Reading a nanobody interface through its mutations

A phenylalanine sits on a strand of the DUF3293 domain-containing protein from Campylobacterales, its greasy ring followed in sequence by two acidic side chains. It belongs to the site, made of strands, helices and loops, that our nanobody faces.

The target sequence is: MKEIYDNTHFKISHNTEEIDFTIDTLPSYEPFNAPFAILTAWNPNNQPLSLEENTARNKQLFEKLLEYGHPFDEALGYLDDHSEVSYCIYEITFEEAIELAKAEEQYAIFYRSATHVGYYECETGVAITERALEK

The starting nanobody is: QWQLVESGGGLVQAGGSLRLSCTASGFTVNRVAMGWYRQTAGNEREWVAFILTFGTPLYADSVKGRFTISRDNAKNTVYLQMNSLKPEDTAVYYCAAVGGQFYKRTGSGLYWGQGTPVTVSS

A model of the two together, with the target as the first chain:
Amino acid sequence: MKEIYDNTHFKISHNTEEIDFTIDTLPSYEPFNAPFAILTAWNPNNQPLSLEENTARNKQLFEKLLEYGHPFDEALGYLDDHSEVSYCIYEITFEEAIELAKAEEQYAIFYRSATHVGYYECETGVAITERALEK
Amino acid sequence: QWQLVESGGGLVQAGGSLRLSCTASGFTVNRVAMGWYRQTAGNEREWVAFILTFGTPLYADSVKGRFTISRDNAKNTVYLQMNSLKPEDTAVYYCAAVGGQFYKRTGSGLYWGQGTPVTVSS
Repeated sequence: MKEIYDNTHFKISHNTEEIDFTIDTLPSYEPFNAPFAILTAWNPNNQPLSLEENTARNKQLFEKLLEYGHPFDEALGYLDDHSEVSYCIYEITFEEAIELAKAEEQYAIFYRSATHVGYYECETGVAITERALEK
Repeated sequence: QWQLVESGGGLVQAGGSLRLSCTASGFTVNRVAMGWYRQTAGNEREWVAFILTFGTPLYADSVKGRFTISRDNAKNTVYLQMNSLKPEDTAVYYCAAVGGQFYKRTGSGLYWGQGTPVTVSS
């Protein structure tokens, strides 16, 4: 579990560039130098669903994000040939991100706080893997 | 200096069709979620359709099967094809872009066009 998360990449379009990072290569510039979450509605509880089912679930999450008013980008989380369409959500607290991910029946989220970045289990809020951010 | 310019609105009979266009400047339409909201008098804007950066189209239930969103990356333009129009589709239609790059200036990450009015008469 920890090793899969440590090696997972996120690809996000930002301005005119595509940004690709892992837990160890987080960008140090805006908007990634402030709190954000990456989460998805795909594959609830790590149970694989069809592309149609996952698309429908992410449509509902997109609608929620439009209503919440948090700024967000689409993101692609991937490792090897496995990928999940996700959302990178800015200006969101850990508690808000966990609550949102629980509603989507997700096992874990990626979250960057002011001091740490990691993957956190939604049920407990406990870090699966985590890094302290440098000053 | 972002800009969204809508066109294609107007007056149409119920059952008719219109095609709205939205041309973007200052950013690329395939790098953000692009879409349409509409607003009727006295109501809040409601989302209608979006096309996501990976190309997935999304529709509000009220327009699904009647409206089609598409994107022409070469022209930096998104379209909303509106078929089988009903009087309740009468609204001002706003092109919208959603992305983190808009956050610092707008506070929400949501950037709007000026709107194009659509009237569907019975």

Nothing here is measured in an experiment: structures and binding effects are all computed predictions. Residues are numbered sequentially along each chain, without an antibody numbering scheme. Every mutation is in the nanobody, and each variant is compared with the reference, the best design so far.

What happens with Val98Trp, in CDR3, where the valine rests against the target's Phe72? The mutation is predicted to be harmful. Tryptophan keeps Phe72 and reaches the target's Leu66, but among other rearrangements the nanobody's Ala33 loses the target's Phe62. The ring may be too bulky to fit without disturbing its neighbours.

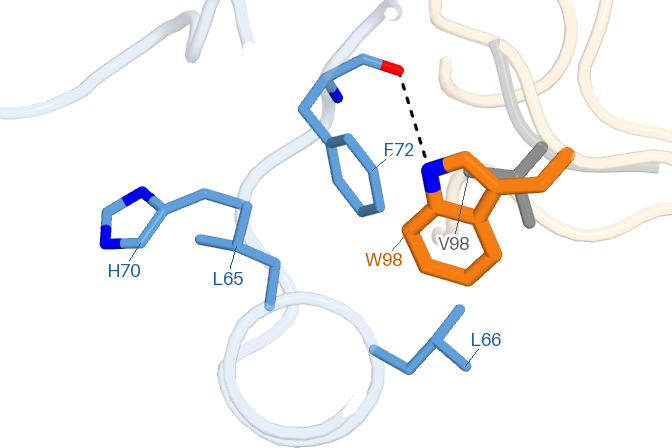
Val98Trp, with the old side chain gray, the new one orange, and target residues Leu65, Leu66, His70 and Phe72 blue. Dashes in these pictures mark polar contacts in a single prediction; a bond that most other predictions lack is treated as absent in the text.

Lys104, also in CDR3, forms a salt bridge with the target's Glu30, so how does Lys104Pro fare? By the model, this variant is less likely to bind. Proline finds no lasting contact, the nanobody shifts, and its Ala33 and Leu52 come away from the target's Phe62. The lost charge or the constrained backbone could be responsible.

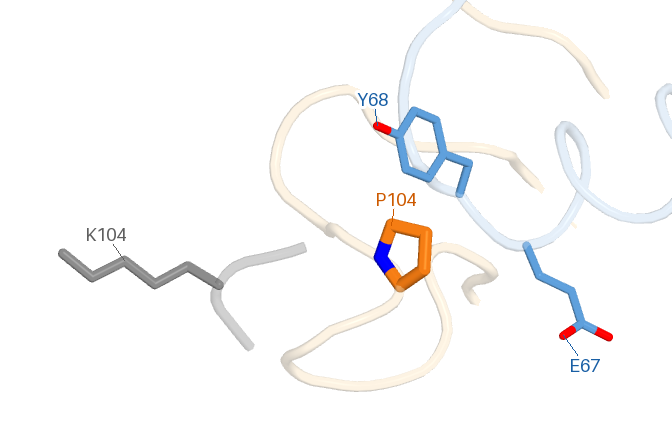
Lys104Pro, with the old nanobody laid onto the new pose, near target residues Glu67 and Tyr68.

And Lys104Arg, at the same salt bridge? It is predicted to be harmless, with no gain, so lysine stays. Arginine pairs with Glu30 and also lies against it, suggesting that either positive side chain serves.

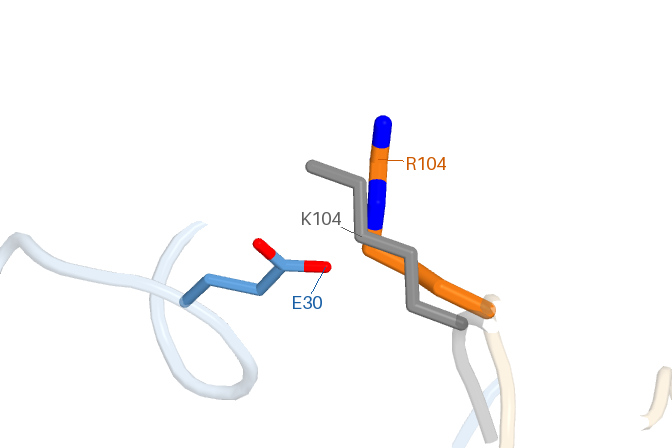
Lys104Arg beside the target's Glu30.

What about Tyr59Phe, in CDR2, where the tyrosine's backbone hydrogen-bonds to the target's Lys59? Predicted binding is about the same. Phenylalanine only grazes that lysine, so neither the bond nor the hydroxyl seems decisive.

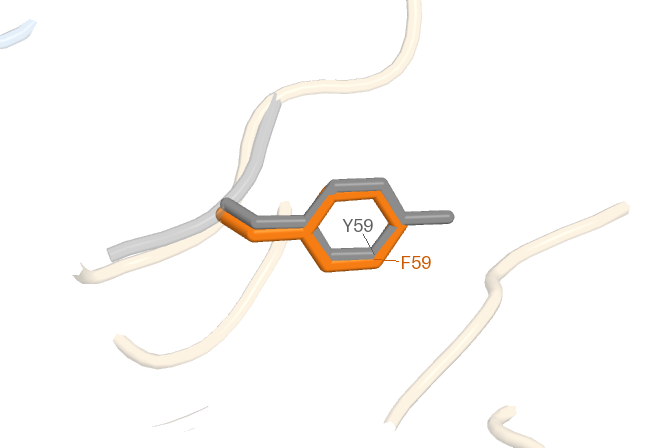
Tyr59Phe, with no target residue close enough to draw.

Ser108 in CDR3 just brushes the target's Gly69, His70 and Pro71; what does Ser108Ala do? The model finds it harmless, though no help. Alanine has no persistent target contact, and the serine probably contributes little.

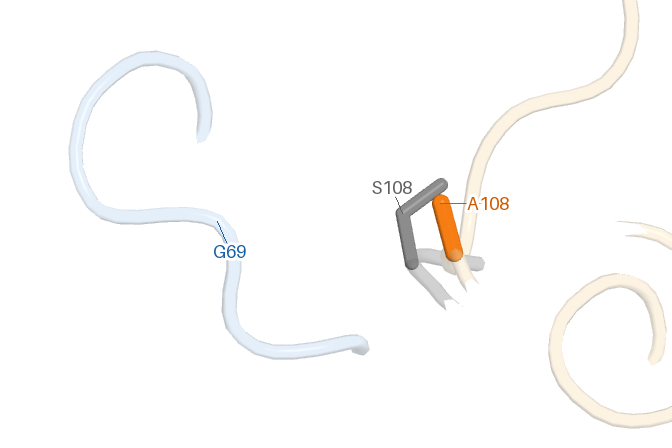
Ser108Ala near the target's Gly69.

How does the interface take Leu52Arg, which puts a charge where a CDR2 leucine lies against the target's Phe62 and Glu74? The variant is computed to be about as likely to bind. Arginine keeps both contacts and hydrogen-bonds to the target's Tyr87, while the nanobody's Arg31 gains a salt bridge to the target's Glu18. The cost of drawing charged groups out of water may offset these additions.

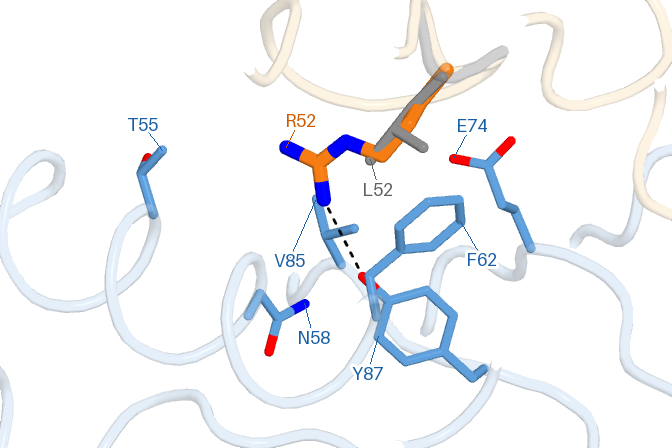
Leu52Arg among target residues including Phe62, Glu74 and Tyr87.

What should we expect of Leu110Ile, at a CDR3 position with no lasting hold on the target? It is predicted to be helpful, and the variant becomes the reference. Isoleucine has no such hold either, so contacts do not explain the gain.

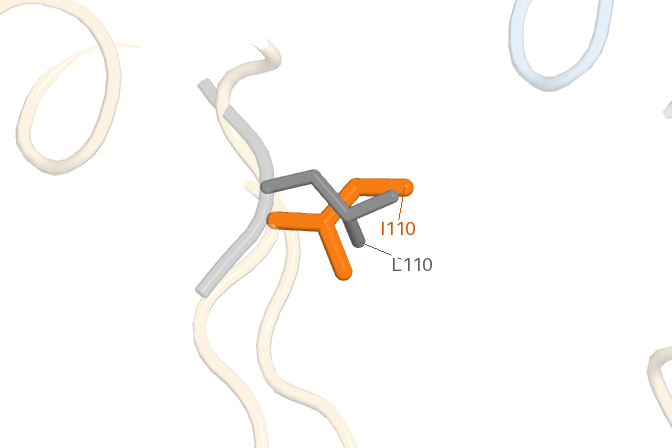
Leu110Ile, with no target residue near enough to show.

With Ile110 in place, Val98 touches the target's Leu66 and Phe72; what comes of Val98Tyr? This variant is far less likely to bind, by the model. Tyrosine keeps both contacts and even hydrogen-bonds to the backbone of the target's His70 and Phe72, while the nanobody's Tyr103 stops resting on the target's Glu91. Taken with tryptophan, this suggests that large rings fit poorly here, whatever contacts they add.

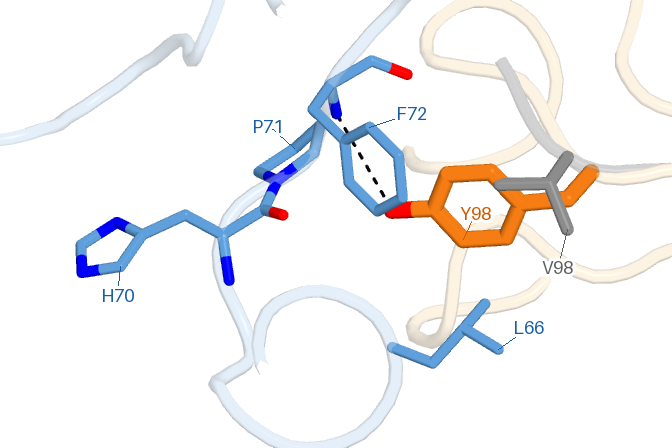
Val98Tyr with target residues Leu66, His70, Pro71 and Phe72.

Gln101 in CDR3 leans on the target's Asn15, so what follows when Gln101Gly removes its side chain? The prediction hardly moves. Glycine only skims the target's His14, Asn15 and Asp73, but the nanobody's Arg31 and Thr53 pick up the target's Asn15 and Ser13 respectively, perhaps compensating.

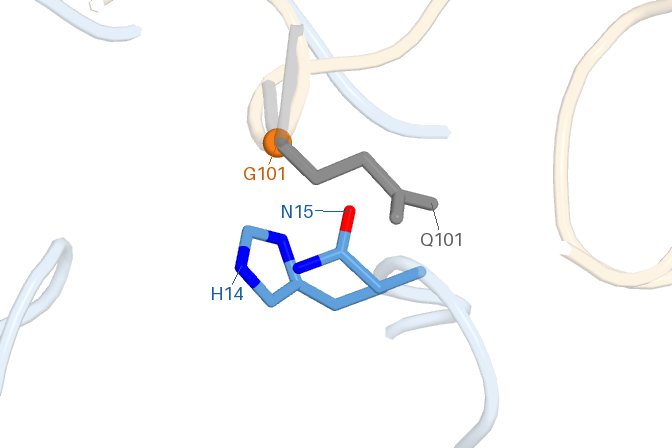
Gln101Gly beside the target's His14 and Asn15.

What does a methyl group do in Gly99Ala, where the CDR3 glycine lightly touches the target's Phe72 and Asp73? It is predicted to be very harmful. The nanobody shifts its pose, and alanine retains only a faint contact with Asp73. The loop may need glycine's small size or its backbone freedom here.

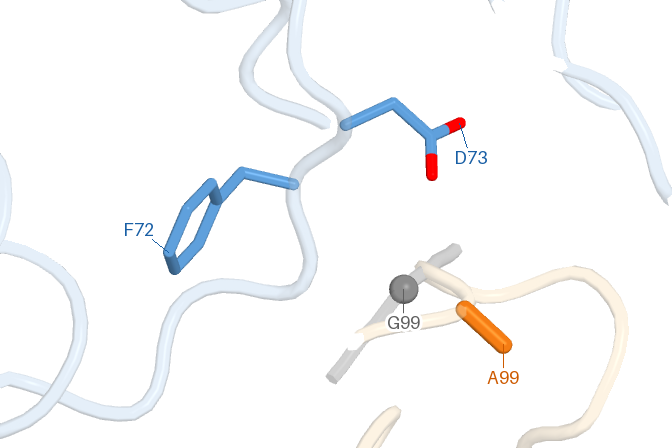
Gly99Ala beside the target's Phe72 and Asp73.

And Gln101Ala, which shortens the glutamine lying on the target's Asn15? The model rates it harmless, and the reference is unchanged. Alanine still reaches Asn15, with the same gains elsewhere as glycine, so the amide appears dispensable.

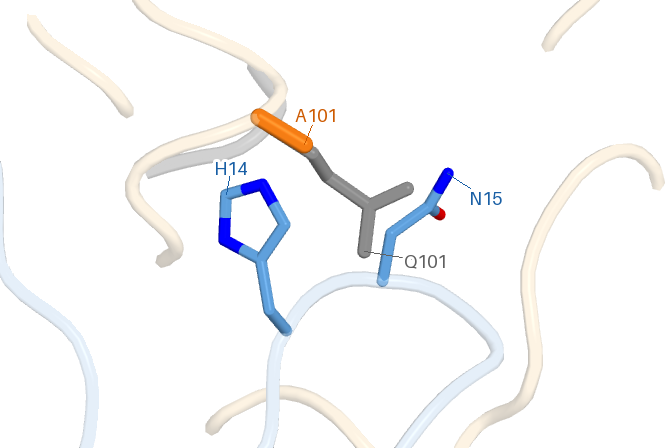
Gln101Ala beside the target's His14 and Asn15.

Gly100 in CDR3 hydrogen-bonds through its backbone to the target's Asp73 and to the backbone of Phe72; how does Gly100Ala turn out? By the model it is more likely to bind, and Ala100 joins Ile110 in the reference. Both bonds survive, and alanine now nestles against the target's Pro71, Phe72 and Tyr90. Contacts elsewhere reshuffle, including a new backbone hydrogen bond from the nanobody's Ala33 to the target's Glu74. The methyl plausibly fills a small hydrophobic hollow.

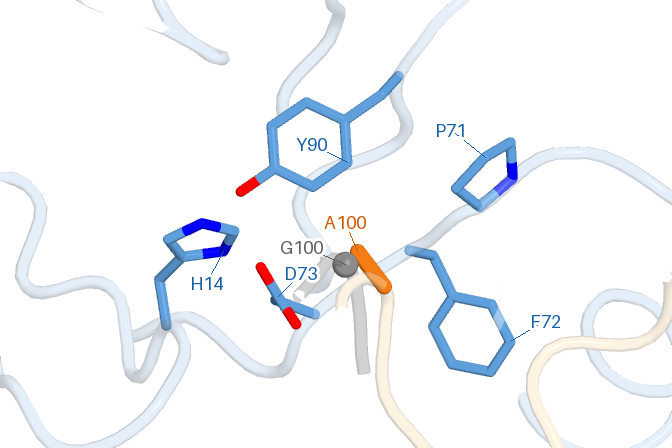
Gly100Ala among target residues His14, Pro71, Phe72, Asp73 and Tyr90.

What if Leu52Val trims the leucine that touches the target's Phe62 and Glu74? Predicted binding is little changed, and leucine stays. Valine keeps Glu74 but loses Phe62, and the nanobody's Lys104 salt bridge and a Phe54 backbone hydrogen bond also go. With arginine tolerated too, position 52 looks permissive.

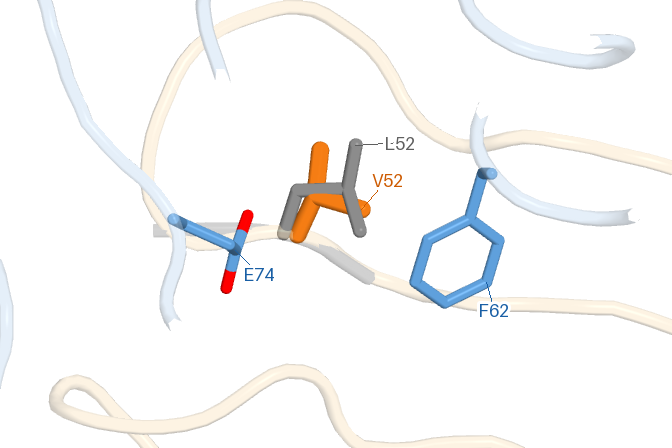
Leu52Val with the target's Phe62 and Glu74.

Ala33 in CDR1 touches the target's Phe62 and bonds through its backbone to Glu74; where does Ala33Met lead? The mutation is predicted to be helpful and is carried forward. Methionine lies across the target's Phe62, Phe72, Asp73 and Glu74, though the backbone bond is gone and the nanobody's Arg31 loses polar contacts. Its flexible, nonpolar chain probably fills space between the target's helix and strand.

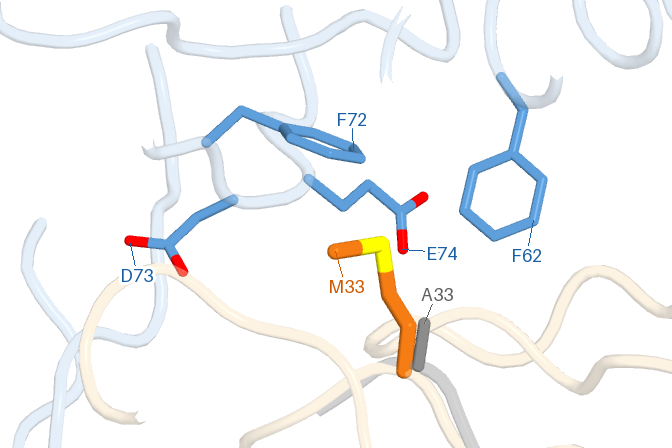
Ala33Met with target residues Phe62, Phe72, Asp73 and Glu74.

What of Thr53Ile, where the CDR2 threonine rests on the target's Glu74 and hydrogen-bonds to it through the backbone? It is computed to be harmless but no better, so threonine remains. Isoleucine keeps both interactions and adds the target's Ser13, while the nanobody's Leu52 loses the target's Phe62. The backbone bond, which either residue can supply, may matter more than the side chain.

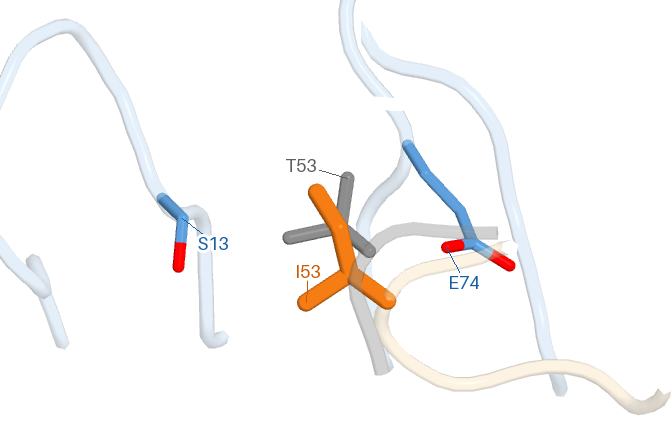
Thr53Ile beside the target's Ser13 and Glu74.

The best design of the series combines Ala33Met, Gly100Ala and Leu110Ile. By the model it is far more likely to bind than the start, and its interface is predicted with confidence.

Its sequence is: QWQLVESGGGLVQAGGSLRLSCTASGFTVNRVMMGWYRQTAGNEREWVAFILTFGTPLYADSVKGRFTISRDNAKNTVYLQMNSLKPEDTAVYYCAAVGAQFYKRTGSGIYWGQGTPVTVSS

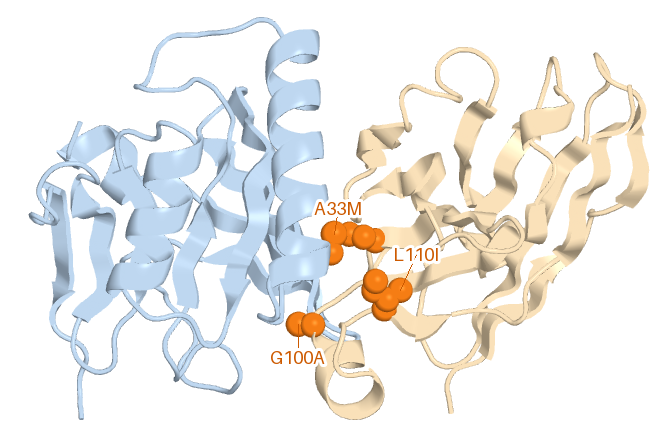
The whole final complex, with the target pale blue, the nanobody pale orange, and Met33, Ala100 and Ile110 as orange spheres.

So what does this target want? The predictions favor nonpolar cover for its Phe62, Leu66 and Phe72, supplied by the nanobody's Met33, Phe50, Leu52, Leu58 and Val98. Alongside this, backbone hydrogen bonds from the nanobody's Thr53, Phe54 and Ala100 hold the target's strand from Phe72 to Glu74. In the framework, Trp47 meets the target's Glu63 and Asp61 pairs with its Lys59, though no variant tests either.

On the nanobody, the predictions favor a long, flexible methionine at 33, a compact valine at 98, glycine at 99, alanine at 100 and, for unexplained reasons, isoleucine at 110. Positions 52, 53, 59, 101 and 108 tolerate the substitutions tried, and 104 accepts lysine or arginine, although its salt bridge is absent from the best design. What the predictions advise against is a large aromatic ring at 98, even a methyl at 99, and proline at 104.